# Mutational analysis of a minibinder against a Lactococcus MepB family protein

Target, a MepB family protein from Lactococcus: MNDLGLSPSSPTKDTYNSEYEGFCFQVKGLSFRSRRAKKTPKKQGYFVAFWEKDVNNKNTPYNFETFPDRLVISILDGDLSGQFVIPKNVLREKQILKHNGAKGKMALRFYPSWETSLNKTAQAAQKWQCDHFIDTTDILQKEKLTQLYFSSSSINNKKP

Starting binder, 63 residues: SMTRKEKIAKAIQALEILLHNNGDDYDLEDVDEILDAAGLDPDDFTEDEIEDALREARRIQAQ

All structures and outcomes were computed rather than measured, so every effect on binding is a prediction.

The target site had two main regions. Binder helix 1 lay against a largely nonpolar patch formed by target Trp51, Pro61, Met106 and Ala107. Helix 2 covered target Phe47 and presented acidic side chains to a basic region comprising the Thr40–Lys43 loop and Arg109. Each trial mutated the running best binder, initially the starting design.

## Trial 1: Position 33

When Glu33 to Tyr was applied, contact with the target was expected to weaken. Glu33 had hydrogen-bonded to target Thr40 and the Lys42 backbone and formed a salt bridge with Arg109. The variant could not be placed reliably, but a bulky, neutral ring probably suited this polar site poorly. Glu33 was retained.

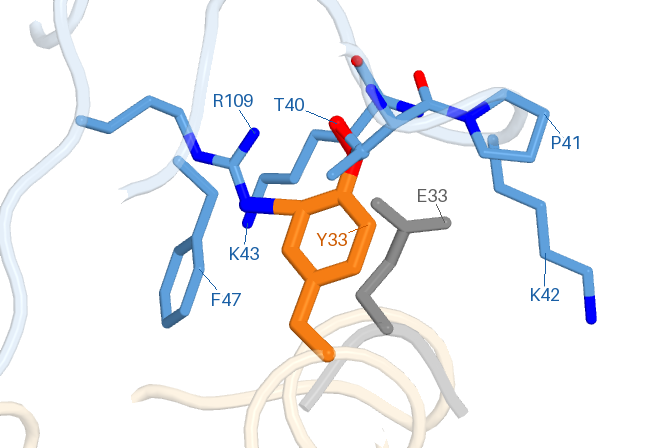
Binder Glu33 (gray) to Tyr (orange), with target residues including Thr40, Lys42 and Arg109 in blue. Throughout, dashed lines are the polar contacts of just the one model drawn; the description keeps to bonds found in a majority of the models.

## Trial 2: Positions 21, 30 and 33

The variant combining Asn21 to Phe, Asp30 to Glu and Glu33 to Lys, modelled with the target, was seemingly a far weaker binder and was discarded. Asn21 had hydrogen-bonded to the backbone of target Met106 and Ala107, while the two acids paired with Lys43 and Arg109. No dependable binding geometry emerged. Lost hydrogen bonds and charge repulsion were plausible but inseparable causes.

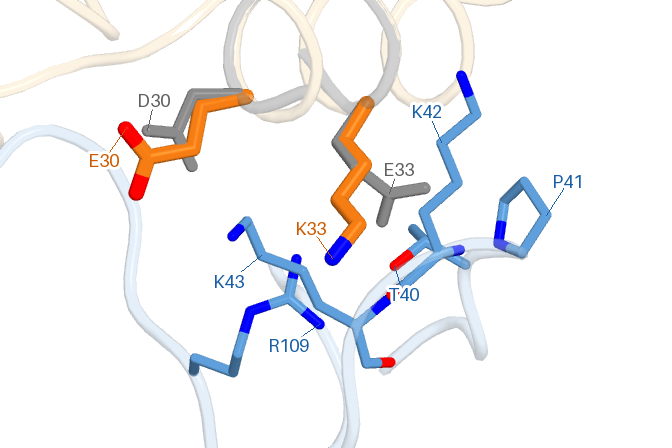
Glu33 to Lys and Asp30 to Glu, overlaid on the earlier design's pose, with target Thr40–Lys43 and Arg109.

## Trial 3: Position 36

Predicted affinity for the Asp36 to Ser variant went up, making it the running best. Serine still rested against target Pro41 but lacked the backbone hydrogen bond that aspartate had made to target Lys38. These contacts did not explain the gain.

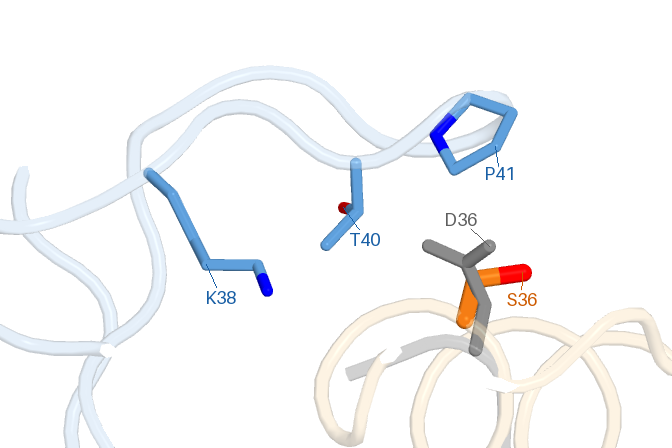
Asp36 to Ser, with target Lys38, Thr40 and Pro41.

## Trial 4: Positions 16, 30 and 32

With Glu16 to Ala, Asp30 to Gln and Asp32 to Asn applied, binding was expected to weaken sharply. The original side chains had supplied a hydrogen bond to target Asn59 and salt bridges to Lys43 and Lys42, respectively. The variant's placement was uncertain, although removing three negative charges plausibly reduced attraction to this basic site. None was kept.

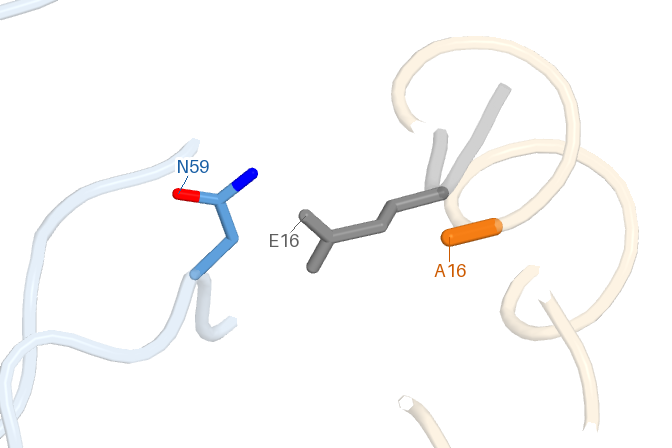
Glu16 to Ala, with target Asn59.

## Trial 5: Position 29

The modelled Glu29 to Asp variant seemed no different as a binder and was not adopted. The shorter acid moved its salt bridge from target Lys43 to Lys42, and binder Glu33 lost contact with target Pro41. One ion pair apparently substituted for the other.

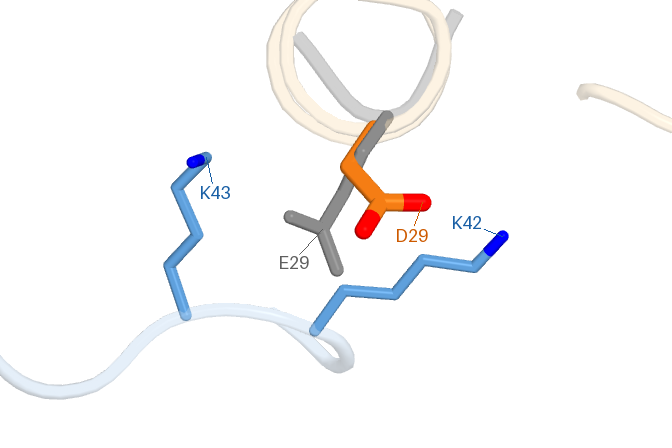
Glu29 to Asp, with target Lys42 and Lys43.

## Trial 6: Positions 20 and 33

Predicted affinity for the variant carrying His20 to Phe and Glu33 to Asp rose greatly, and it became the running best. Phe20 preserved contacts with target Pro61, Lys103 and Met106, giving up histidine's contact with Lys105 and hydrogen bond to the Gly104 backbone.

Asp33 kept the hydrogen bonds to target Thr40 and the Lys42 and Lys43 backbone, along with the Arg109 salt bridge. Target Lys43 also gained a salt bridge with binder Asp27 and packing against binder Glu29 and Asp30. The shorter acid may have seated helix 2 better, and the phenyl ring may have suited its nonpolar neighbors, but neither mutation was tested alone.

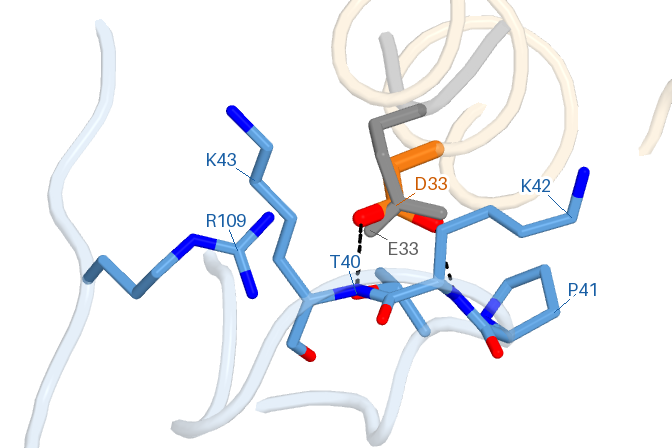
Glu33 to Asp, with target Thr40–Lys43 and Arg109.

## Trial 7: Positions 13 and 29

When Gln13 to Glu and Glu29 to Asp were applied, binding was expected to remain about the same. Gln13 had only grazed target Trp51 and Asn59, whereas glutamate lay against the first and hydrogen-bonded to the second. Asp29 added a salt bridge to target Lys42. The extra contacts brought no evident benefit, and the running best stood.

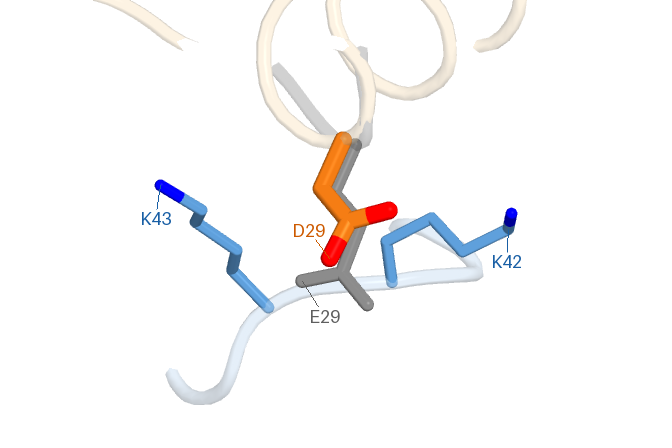
Glu29 to Asp, beside target Lys42 and Lys43.

## Trial 8: Positions 26, 32 and 54

Modelled in the complex, the variant with Tyr26 to Phe, Asp32 to Tyr and Leu54 to Ile appeared to bind much as before and was set aside. Positions 26 and 54 made no lasting target contact in either form. Tyr32 exchanged a salt bridge with target Lys42 for packing against Pro41 and Lys42, possibly an even trade.

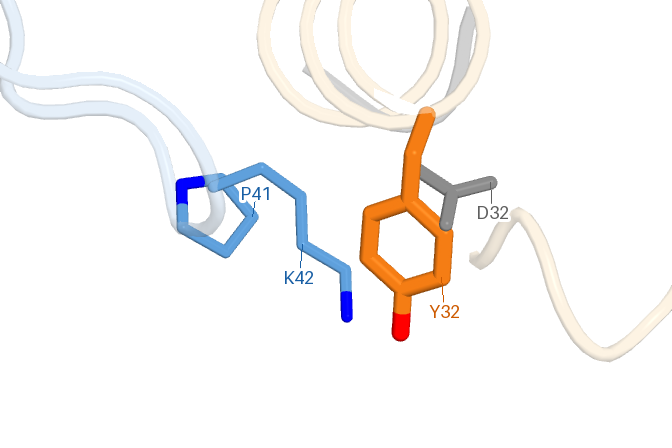
Asp32 to Tyr, with target Pro41 and Lys42.

## Trial 9: Positions 13 and 63

Predicted affinity for the Gln13 to Glu and Gln63 to Met variant stayed level, and neither mutation was kept. Glu13 made fuller contact with target Trp51, but position 63 lost its backbone hydrogen bond to target Lys58, and binder Ile17 lost contact with target Ala107. These changes may have cancelled or simply mattered little.

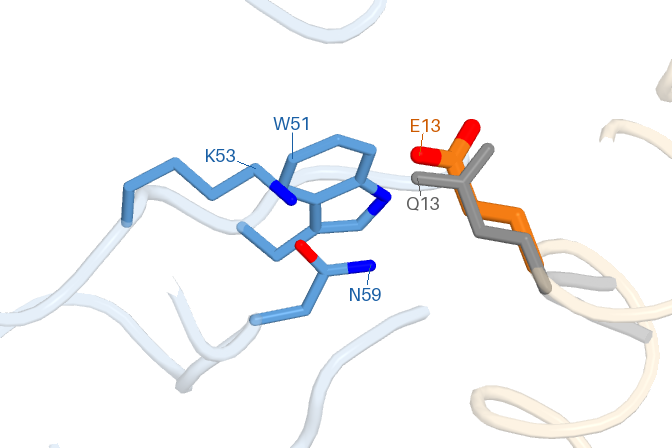
Gln13 to Glu, with target Trp51, Lys53 and Asn59.

## Trial 10: Position 29

With Glu29 to Asp applied alone to the current running best, binding was expected to persist essentially unchanged. Both acids touched target Lys42 and Lys43, and aspartate added a salt bridge to Lys42. Such pairs compete with hydration, which may have limited the benefit. Glu29 stayed.

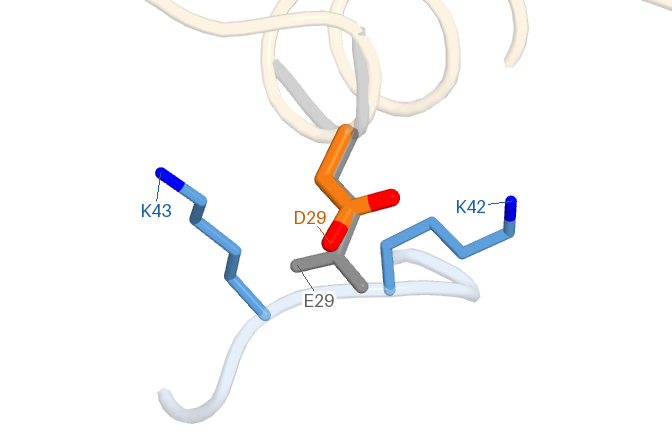
Glu29 to Asp, near target Lys42 and Lys43.

## Trial 11: Positions 20 and 29

The modelled variant with Phe20 to Val and Glu29 to Tyr was seemingly a weaker binder and was dropped. Valine reached target Pro61 and Met106 but lost both packing and the backbone hydrogen bond with Lys103. Tyr29 left target Lys42 and Lys43, and binder Asp27 lost its salt bridge to Lys43. New contacts between binder Gln61 and target Lys58 apparently did not compensate. Either mutation could have been responsible.

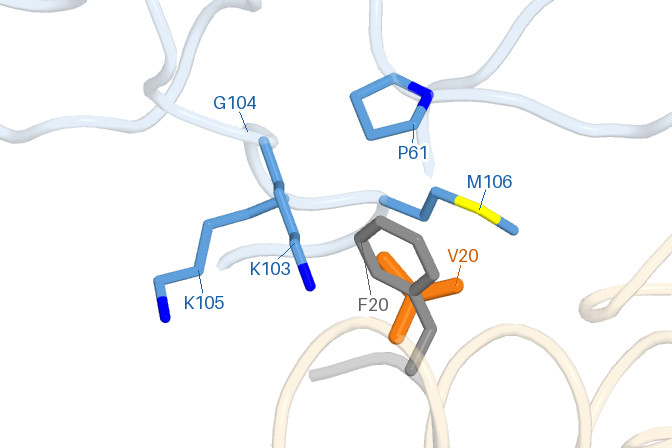
Phe20 to Val, with target Pro61, Lys103 and Met106.

## Trial 12: Position 36

Predicted affinity for the Ser36 to Asp reversion stayed about the same, so serine remained. Both residues rested on target Pro41. The advantage of serine in trial 3 may therefore have depended on the surrounding sequence.

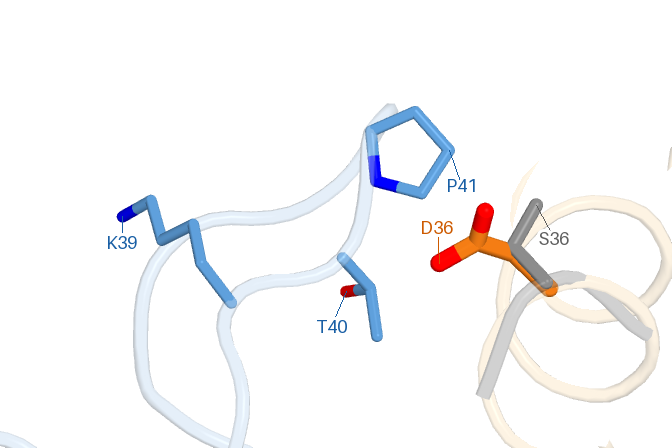
Ser36 to Asp, with target Lys39, Thr40 and Pro41.

## Trial 13: Position 29

When Glu29 to Gln was applied, contact with the target was expected to hold steady. The neutral amide lay against target Lys42 and Lys43 as glutamate had, suggesting that charge was dispensable here. The running best was unchanged.

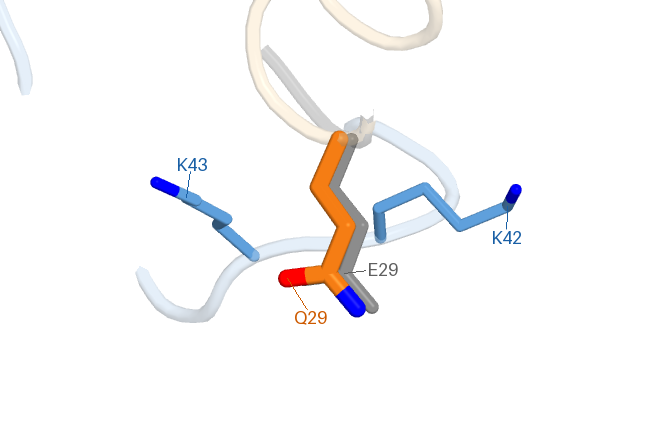
Glu29 to Gln, with target Lys42 and Lys43.

## Trial 14: Positions 17 and 30

The Ile17 to Val and Asp30 to Trp variant appeared to bind more weakly in the model and was rejected. Valine kept contact with target Met106 and Ala107 but no longer reached Trp51. Trp30 touched target Lys43 without aspartate's salt bridge. Losing that bridge was a plausible cause, although binder Glu29 formed one with the same lysine and the mutations were not separated.

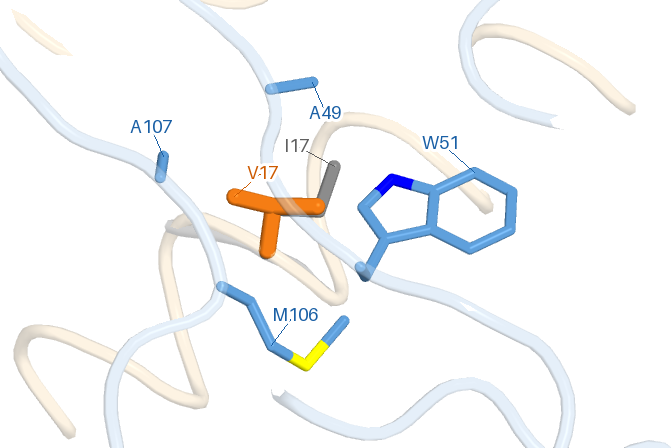
Ile17 to Val, with target Trp51, Met106 and Ala107.

## Trial 15: Positions 17, 32 and 61

Predicted affinity for the variant with Ile17 to Gly, Asp32 to Tyr and Gln61 to Leu went up, and all three were carried forward. Glycine gave up isoleucine's packing against target Trp51 and Ala107 and only brushed Met106. Tyr32 again replaced a salt bridge with packing against target Pro41 and Lys42, while Leu61 lost a marginal contact with target Lys58. Binder Glu16 gained a hydrogen bond to target Asn59. The contacts did not clearly account for the improvement, particularly as glycine usually destabilizes helices.

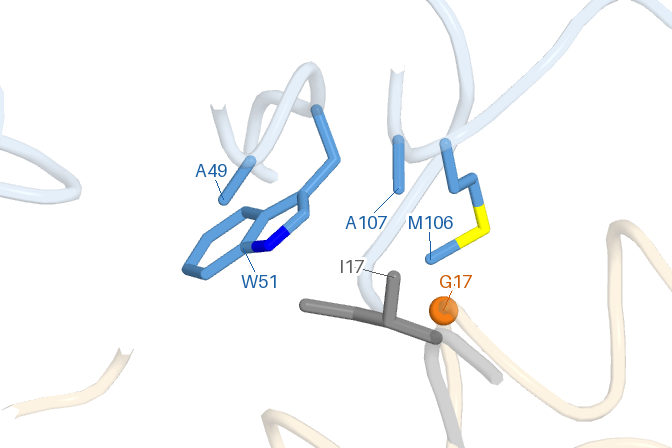
Ile17 to Gly, with target Trp51, Met106 and Ala107.

## Trial 16: Positions 36 and 38

When Ser36 to Ile and Ala38 to Trp were applied, binding was expected to weaken, and neither was retained. Ile36 maintained contact with target Pro41. Ala38 had scarcely reached target Glu19 and Tyr20, whereas tryptophan lay against target Phe47, Ala49 and Trp51. However, binder Gln13 lost its packing with target Trp51, as did binder Glu29 and Asp30 with target Lys43. The added bulk may have shifted the interface.

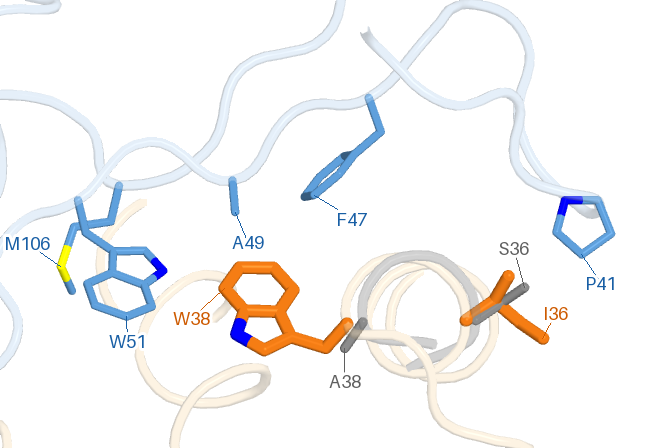
Ala38 to Trp and Ser36 to Ile, with target Pro41, Phe47, Ala49 and Trp51.

## Final design and target preferences

The best design came from trial 15: SMTRKEKIAKAIQALEGLLFNNGDDYDLEDVYDILSAAGLDPDDFTEDEIEDALREARRILAQ

It carried Ile17 to Gly, His20 to Phe, Asp32 to Tyr, Glu33 to Asp, Asp36 to Ser and Gln61 to Leu. Its interface was modelled with confidence, and it was predicted to bind far better than the starting design.

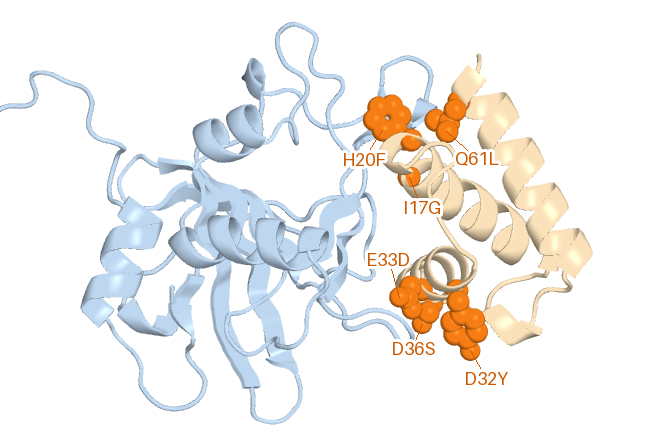
The final complex, with the target pale blue, the binder pale orange and the mutated side chains as orange spheres.

On helix 2, the predictions favored acids at binder positions 30 and 33, with Asp30 pairing with target Lys43 and Asp33 linking the target's Thr40–Lys43 loop to Arg109. Binder Ile34 and Ala37 covered target Phe47 but were never varied. On helix 1, they favored an aromatic residue at position 20, against target Pro61, Lys103 and Met106, and Asn21 for hydrogen bonds to the target backbone. The evidence for positions 20, 21 and 30 came only from combined mutations.

Other binder positions were more permissive: 29 accepted Glu, Asp or Gln, 32 accepted Asp or Tyr, 36 accepted small polar residues, and 17 did not require a large side chain. The predictions disfavored replacing the acid at position 33, neutralizing several acids together, and combinations that put tryptophan at position 30 or 38.